Antibody Fv variants against YoeB

The target is YoeB, a putative mRNA interferase from bacteria. The site is a surface of strands and adjoining loops, with exposed aromatic and charged side chains.

Target sequence: MALKAPDGKSTRDAVLAPQCLRDLEYWTRTKPKRARRVFKLVRSTLRDPFDGLGKPEPLRGEFAGSWSRRIDGEHRLIYRVTATRVYFLSARDHY

Starting Fv: VH: EVKLVESGGGLVQPGGSLTLSCATSGFTISDYAMYWVRQTPEKRLEWVAYISGRYSSKYYSDAVKGRFTISRDNAKNTLFLQMSRLKSEDTAVYYCARATDDGFEYWGQGTSVTVSS VL: DVVMTQTPLSLPVSLGDQASISCRSSQSFLNELVGNLLHWYLQKPGQSPKLLIYKVSNRFSGVPDRFSGSGSGTDFTLKISRVEAEDLGVYFCSQQLGIPFVTFGGGTKLEIK

Predicted structure:
Amino acid sequence: MALKAPDGKSTRDAVLAPQCLRDLEYWTRTKPKRARRVFKLVRSTLRDPFDGLGKPEPLRGEFAGSWSRRIDGEHRLIYRVTATRVYFLSARDHY
Amino acid sequence: EVKLVESGGGLVQPGGSLTLSCATSGFTISDYAMYWVRQTPEKRLEWVAYISGRYSSKYYSDAVKGRFTISRDNAKNTLFLQMSRLKSEDTAVYYCARATDDGFEYWGQGTSVTVSS
Amino acid sequence: DVVMTQTPLSLPVSLGDQASISCRSSQSFLNELVGNLLHWYLQKPGQSPKLLIYKVSNRFSGVPDRFSGSGSGTDFTLKISRVEAEDLGVYFCSQQLGIPFVTFGGGTKLEIK
Repeated sequence: MALKAPDGKSTRDAVLAPQCLRDLEYWTRTKPKRARRVFKLVRSTLRDPFDGLGKPEPLRGEFAGSWSRRIDGEHRLIYRVTATRVYFLSARDHY
Repeated sequence: EVKLVESGGGLVQPGGSLTLSCATSGFTISDYAMYWVRQTPEKRLEWVAYISGRYSSKYYSDAVKGRFTISRDNAKNTLFLQMSRLKSEDTAVYYCARATDDGFEYWGQGTSVTVSS
Repeated sequence: DVVMTQTPLSLPVSLGDQASISCRSSQSFLNELVGNLLHWYLQKPGQSPKLLIYKVSNRFSGVPDRFSGSGSGTDFTLKISRVEAEDLGVYFCSQQLGIPFVTFGGGTKLEIK
């Protein structure tokens, strides 16, 4: 009998939305330390999407269902969590 | 065959405590996200608490945050909800449910909690 | 604060009738990458809820093809083409906003006239 876990795996894949990929490319060109910070946040998010680096907070209102982590005082990593994936939506100014 | 069976409900006074259990079989509990979902006397459904699979990430609805604790025992394939400082508005039937992005595919039969003086 | 509104609250039918139940979300959660995690459940008398339709229009295993779901954005509909006695109970829609957040509609009771 197959023992493969169905939907709802304990480990989530990372998915980069096009905007998030563009933001990371921008940081690698302009502020490499900031780009490295974003990757640390991504790793922390995949380990625990609700706790860890950057003060994860659920967003409200128009962005309800998404989460935010602080890259620094101005910039946020925005993501949405599903059972099998974390979708990283943006990594630069979220207004 | 996937089965979930809740137990531990009962009548309790305001301020009291209860621990609910959800015995599971037919799957490895640590491979799946699990929820406690409650149904009020008015028949409204509300999520209560969440625990992820292997990393045991936990989160709580605002109504219960700070008062309830979700946990599991992987060796016994059992999910728990420790409830404290119970209020009349916590009166409900409590279900455990296995969750995927396709929704709550499997639910237990529920266990009734009544908070009344 | 996201609200899922179901109408009607009670739907009396004769067996064999078509039934239509509406679920409206106060805002859209449709996402091109994720899709829309809008699900329907049936709670038969004395039972726990059971998954009926997932992701707007997909029937769960064992669900008869007389059940269909449709909609997009904020407006969703569950249809039963020919109501049978086993279809009676309370129908709930549910919107997953993003884990762990789930909001349920208030329910629609399908009952015999």

Structures and binding effects on this page all come from computed predictions, and none has been measured. H: and L: mark the binder's heavy and light chains, and unprefixed residues belong to the target. Numbering runs sequentially along each chain rather than following an antibody scheme.

At the start, CDR-H2 faces Ser10, Arg12, Asp48 and Phe50, and CDR-H3 reaches Thr82 and Ala83. CDR-L1 spans Ala17, Ala64 and Tyr87, while CDR-L3 runs from Trp67 to the strand carrying Arg80 and Val81. Each variant is built on and compared with the current lead, initially this Fv.

L:Gly98Met is predicted to be strongly unfavorable for binding YoeB. The CDR-L3 glycine only grazes Gly65, Arg80 and Val81, yet with methionine the complex cannot be modelled with confidence. The loop may need glycine's small size or backbone freedom here. The starting Fv remains the current lead.

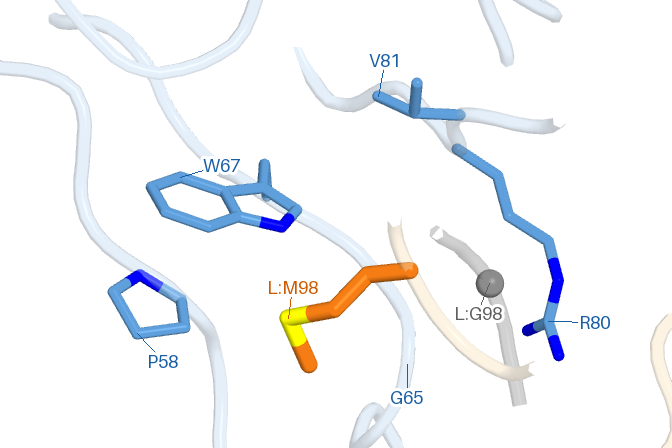
L:Gly98Met near Gly65, Trp67, Arg80 and Val81, with the old side chain gray, the new one orange and target residues blue. The close-ups each come from a single predicted structure, whose polar contacts are dashed; the text follows the consensus of the predictions, so the two can differ.

H:Ser52Ala + H:Arg54Pro + L:Val34Ile + L:Leu97Gly is expected to strengthen the complex greatly. In CDR-H2, H:Ala52 brushes Arg12 as the serine did. H:Pro54 gives up arginine's hydrogen bond to Ser10, but lies against Lys9, Ser10 and Thr11, with a backbone hydrogen bond to Lys9. Next door, H:Tyr55 gains Arg47, while H:Ser57 leaves Phe50.

In CDR-L1, the larger L:Ile34 adds Arg80 to its contacts with Thr82 and Tyr87. In CDR-L3, L:Gly97 lacks leucine's backbone hydrogen bond to Arg80, though later models of this lead recover it. Broader packing may explain the gain, but no swap can be credited individually. All four enter the current lead.

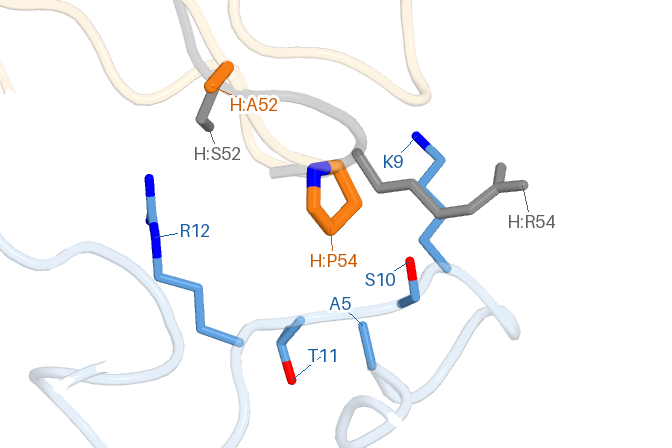
H:Arg54Pro and H:Ser52Ala beside Lys9, Ser10, Thr11 and Arg12.

With H:Ala33Val installed, the Fv is predicted to be a superior binder. The CDR-H1 alanine has no consistent contact, whereas valine reaches Ala83, and H:Asp101 in CDR-H3 picks up a salt bridge to Arg85. Valine's extra methyl groups probably fill a small nonpolar gap. The swap joins the current lead.

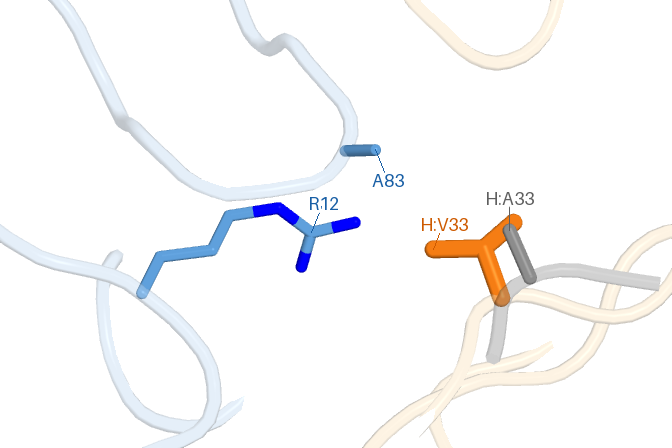
H:Ala33Val with Arg12 and Ala83.

H:Ser57Arg is likely a major setback for binding. The CDR-H2 serine hydrogen-bonds to Asp48. Arginine might seem a natural partner for that carboxylate, but it only rests against it. H:Pro54 also loses Thr11, and L:Ile99 loses Phe50 and Ala83. The spacing seems to suit a short hydroxyl side chain, so serine stays.

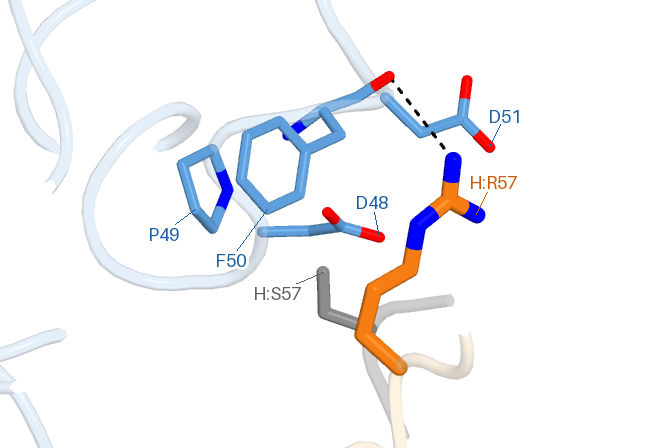
H:Ser57Arg next to Asp48, Pro49, Phe50 and Asp51.

In the models, H:Asp31Leu + H:Tyr59Ile + L:Gly97Trp + L:Ile99Asn appears to compromise binding severely. H:Leu31 skims Leu3 and Ser10, where aspartate had no lasting contact, and H:Ile59 keeps tyrosine's partners, Phe50 and Trp67. L:Trp97 leans on Ala64 and Gly65 but drops the backbone bond to Arg80. L:Asn99 hydrogen-bonds to the Thr82 backbone while abandoning Phe50 and Ala83, and the Arg85 salt bridge also goes. A polar group in a nonpolar spot could be costly, although the causes cannot be separated. None of these swaps is kept.

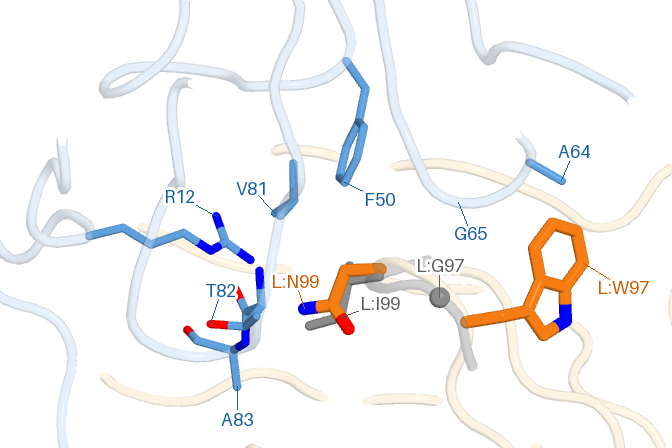
L:Ile99Asn and L:Gly97Trp among Phe50, Ala64, Gly65, Val81, Thr82 and Ala83.

L:Ile99Leu comes out as favorable for predicted binding. Both isomers pair backbone to backbone with Val81 and pack against Val81, Thr82 and Ala83. Leucine gives up Phe50 but adds a hydrogen bond from its backbone to Trp67, and L:Leu37 now reaches Thr82. Moving the branch farther from the main chain may let CDR-L3 seat better. This variant becomes the current lead.

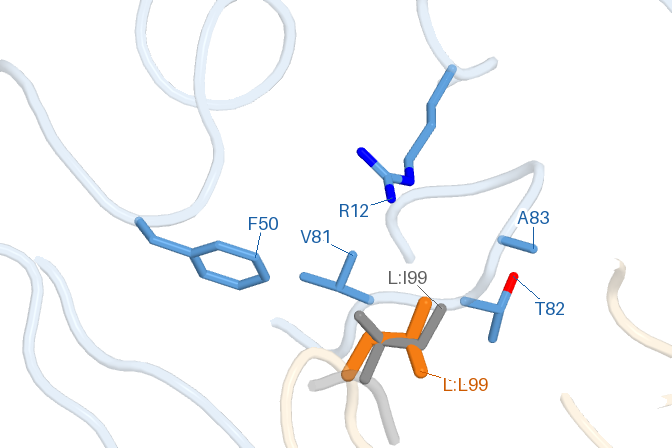
L:Ile99Leu with Phe50, Val81, Thr82 and Ala83.

H:Tyr59Gly is expected to weaken the complex sharply. The CDR-H2 tyrosine lies against Phe50 and Trp67, and glycine has nothing to offer either ring. The H:Tyr50 hydrogen bond to Arg12 disappears too, as does packing by H:Val33 and H:Ser57, despite new contacts from H:Asp101 and L:Leu99. The tyrosine probably both covers the aromatic patch and steadies its neighbors. It is retained.

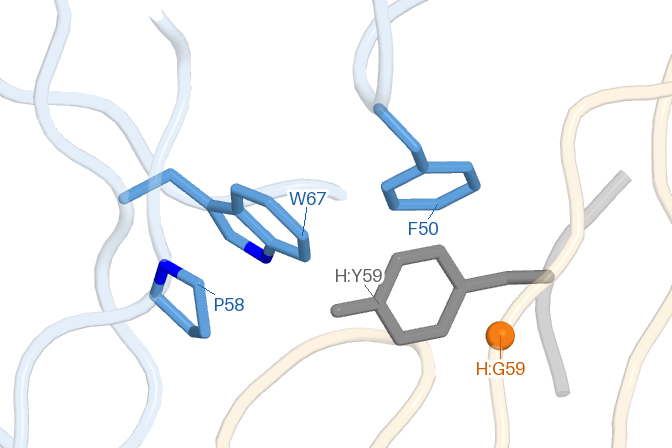
H:Tyr59Gly facing Phe50, Pro58 and Trp67.

With H:Tyr32Val + H:Val33Tyr + L:Phe29Leu + L:Leu99Val installed, the Fv should be a far inferior binder by prediction. No reliable pose emerges. H:Tyr32 has no stable contact in the lead, but the other swaps alter the Ala83 contact, the phenylalanine lying on Ala64 and Gly65, and the leucine beside Val81. The cause cannot be located, and the current lead stands.

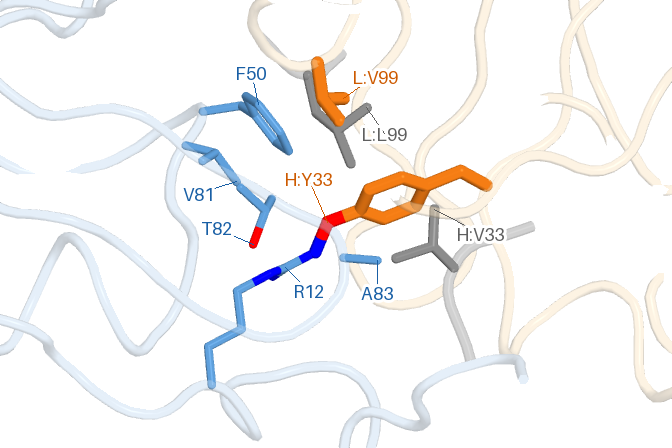
L:Leu99Val and H:Val33Tyr around Arg12, Phe50, Val81, Thr82 and Ala83.

H:Tyr59Glu + H:Glu105Thr + L:Gly98His + L:Pro100Leu is likely a large setback for binding, with no convincing model of the complex. H:Glu105 lies outside the interface, but H:Tyr59 and L:Pro100 both cover Phe50 and Trp67. A charge beside those rings, a looser CDR-L3 or renewed crowding at L:98 could each contribute. The variant is dropped.

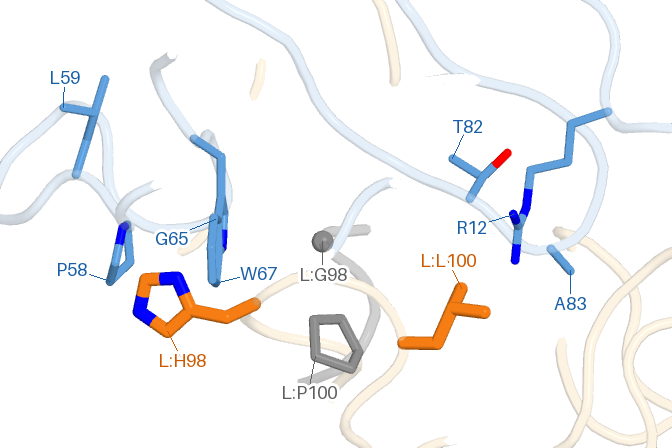
L:Pro100Leu and L:Gly98His near Pro58, Leu59, Gly65 and Trp67.

According to the predictions, H:Asp31Leu alone appears to be neutral. The CDR-H1 aspartate just reaches Ser10, and leucine extends that glancing contact to Leu3, Lys4 and Ala5. Such loose touches probably bury little surface. The result also suggests that this swap did not drive the earlier loss in combination. Aspartate stays.

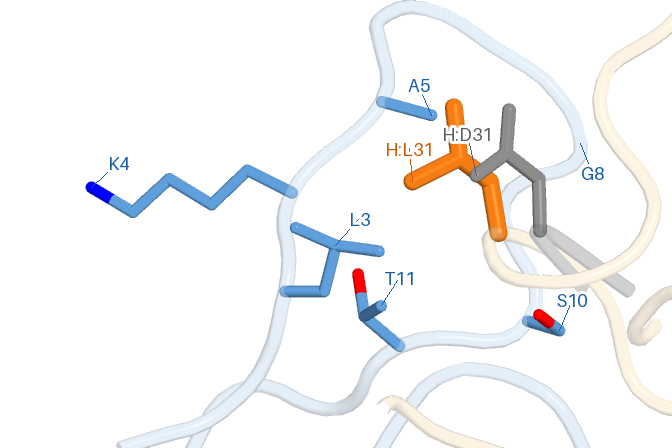
H:Asp31Leu alongside Leu3, Lys4, Ala5 and Ser10.

H:Tyr55Asn has essentially no predicted effect on binding. The CDR-H2 tyrosine rests on Arg47, while asparagine hydrogen-bonds to that residue's backbone. One interaction seems to substitute for the other, and the current lead keeps tyrosine.

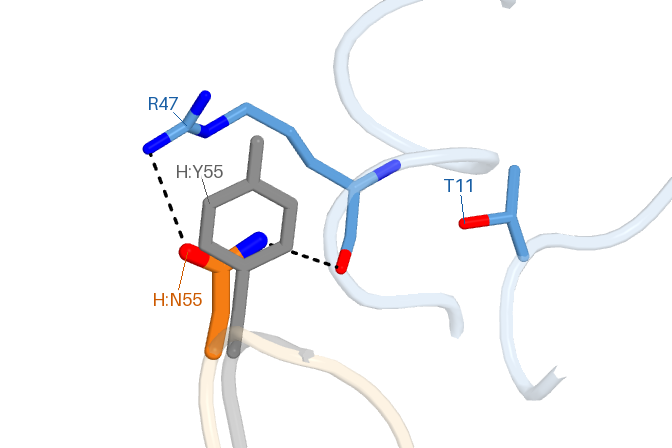
H:Tyr55Asn with Thr11 and Arg47.

H:Tyr32Ser + H:Ser57Gly + H:Tyr59Met + L:Leu33Pro is expected to weaken the complex. H:Ser32 gains only a faint touch on Thr11. H:Gly57 loses the hydrogen bond to Asp48, and H:Met59 holds Phe50 but not Trp67. In CDR-L1, L:Pro33 keeps Tyr87 and trades Ala17 for Leu89. The CDR-H2 losses agree with the single swaps at those positions and are plausible causes, but are not isolated here. Nothing carries forward.

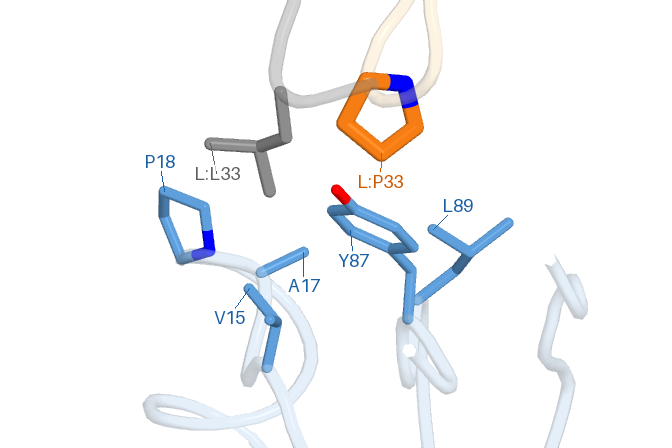
L:Leu33Pro near Ala17, Pro18, Tyr87 and Leu89.

With L:Leu99Gly installed, the Fv is modelled as an inferior binder. Backbone pairing with Val81 survives, but the packing on Val81, Thr82 and Ala83 and the bond to Trp67 are gone. L:Gly97 also releases Arg80. Main-chain pairing apparently needs a side chain's support to give its full benefit, so leucine remains.

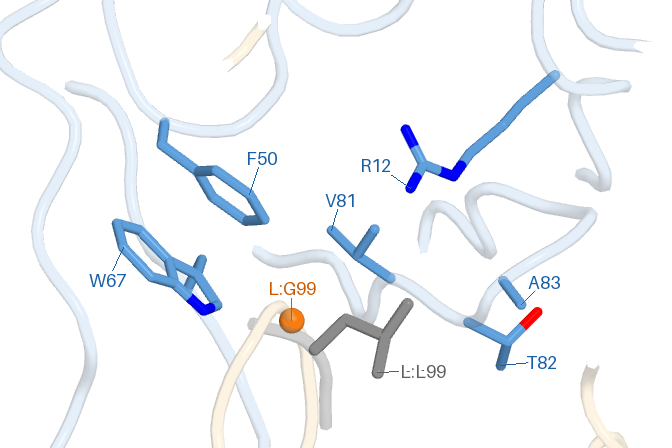
L:Leu99Gly with Trp67, Val81, Thr82 and Ala83.

H:Tyr50Gln + H:Pro54Gln + L:Leu99Val + L:Pro100Phe is likely a serious setback for binding. H:Gln50 keeps neither tyrosine's hydrogen bond to Arg12 nor its contact with Phe50. H:Gln54 hydrogen-bonds to Ser10 but leaves Thr11. The shorter L:Val99 loses Ala83 and the Trp67 bond, while L:Phe100 meets Phe50 and Trp67 as proline did. The losses span both chains and cannot be pinned on one swap. The current lead is unchanged.

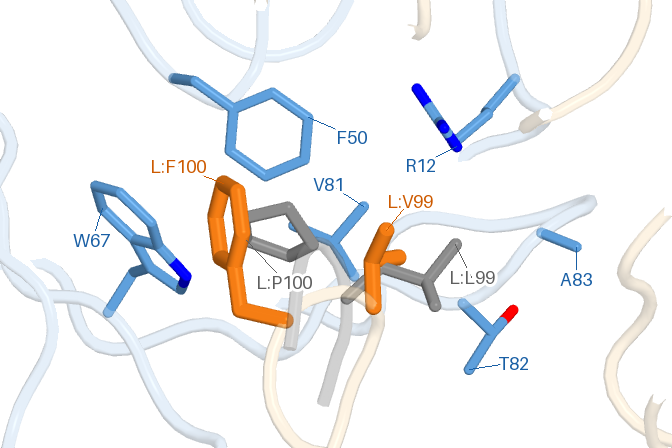
L:Leu99Val and L:Pro100Phe among Phe50, Trp67, Val81, Thr82 and Ala83.

Computationally, H:Pro54Phe + L:Gln27Glu + L:Leu99Ile + L:Pro100Phe appears to compromise binding heavily, leaving no trustworthy pose. The variant replaces the prolines that contact Ser10 and Thr11 and the Phe50–Trp67 patch, and undoes the helpful leucine swap. In CDR-L1, glutamate also cannot donate a hydrogen bond to the Gly61 backbone as glutamine can. Any of these might matter, and none is adopted.

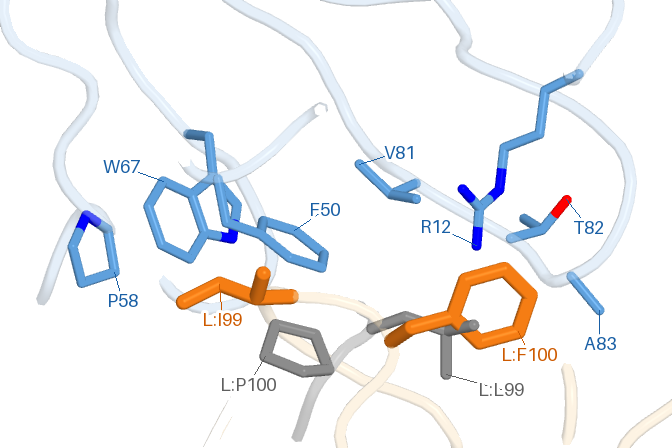
L:Leu99Ile and L:Pro100Phe, laid onto the earlier design's pose, with Phe50, Trp67, Val81, Thr82 and Ala83.

H:Pro54Ile + H:Tyr55Gln + H:Ser57Asn + L:Phe101Gly is predicted to be highly unfavorable, and its placement on YoeB is uncertain. The CDR-H2 swaps change the residues meeting Ser10, Thr11, Arg47 and Asp48, while the CDR-L3 swap removes the ring covering Pro58 and Trp67. Disturbing both loops together may leave too little to hold the Fv. The current lead is kept.

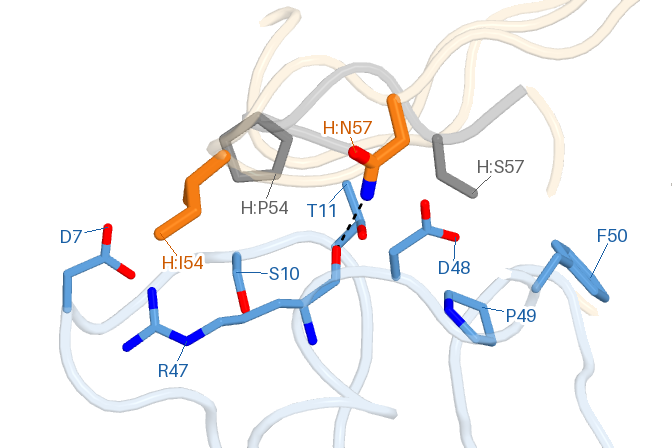
H:Pro54Ile and H:Ser57Asn near Ser10, Thr11, Arg47 and Asp48.

H:Val33Tyr is expected to weaken the complex substantially. Tyrosine keeps valine's contact with Ala83 and adds Ser10, and H:Tyr55 picks up Arg12, Asp48 and Pro49. However, H:Tyr50 loses its bond to Arg12, H:Ser57 no longer packs on Asp48, and L:Leu37 leaves Thr82. The ring probably overfills a gap that alanine underfills, displacing its neighbors. Valine stays.

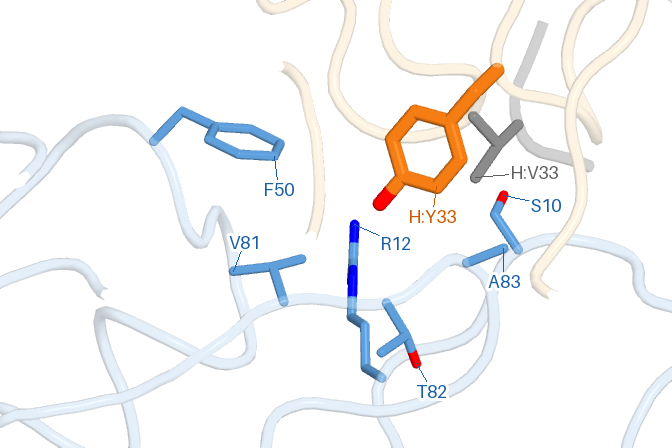
H:Val33Tyr with Ser10, Arg12, Phe50 and Ala83.

The best design overall carries H:Ala33Val + H:Ser52Ala + H:Arg54Pro + L:Val34Ile + L:Leu97Gly + L:Ile99Leu. It is predicted to bind far better than the starting Fv, with a confidently modelled interface.

Final Fv: VH: EVKLVESGGGLVQPGGSLTLSCATSGFTISDYVMYWVRQTPEKRLEWVAYIAGPYSSKYYSDAVKGRFTISRDNAKNTLFLQMSRLKSEDTAVYYCARATDDGFEYWGQGTSVTVSS VL: DVVMTQTPLSLPVSLGDQASISCRSSQSFLNELIGNLLHWYLQKPGQSPKLLIYKVSNRFSGVPDRFSGSGSGTDFTLKISRVEAEDLGVYFCSQQGGLPFVTFGGGTKLEIK

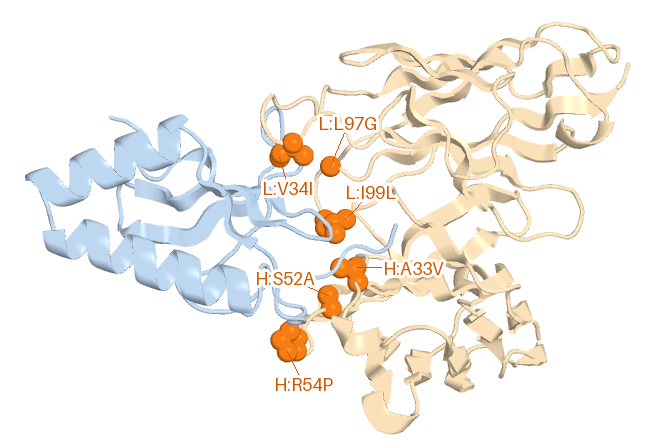
The whole final complex, with YoeB pale blue, the Fv pale orange and side chains that differ from the start shown as orange spheres.

The predictions favor a binder that covers Phe50 and Trp67 with rings and pairs its backbone with the Arg80–Val81 strand. H:Tyr59 has the clearest support on the aromatic patch, which it shares with H:Tyr50, L:Pro100 and L:Phe101. Along the strand, the models prefer leucine at L:99 and glycine at L:98, with medium-sized valine at H:33 against Ala83. L:Phe29, L:Leu33 and L:Ile34 extend the nonpolar cover to Ala64 and Tyr87, though they have not been tested singly.

Polar contacts seem to depend on exact reach: short H:Ser57 meets Asp48, the H:Tyr50 hydroxyl meets Arg12, and H:Asp101 hydrogen-bonds along Thr82 to Thr84. H:Pro54 suits Ser10 and Thr11 as part of the favorable combination, while H:31 and H:55 tolerate the alternatives tried. The predictions argue against bulk at H:33, H:57 or L:98, against stripping the side chain from H:59 or L:99, and against assuming that an opposite charge or extra light contacts will help.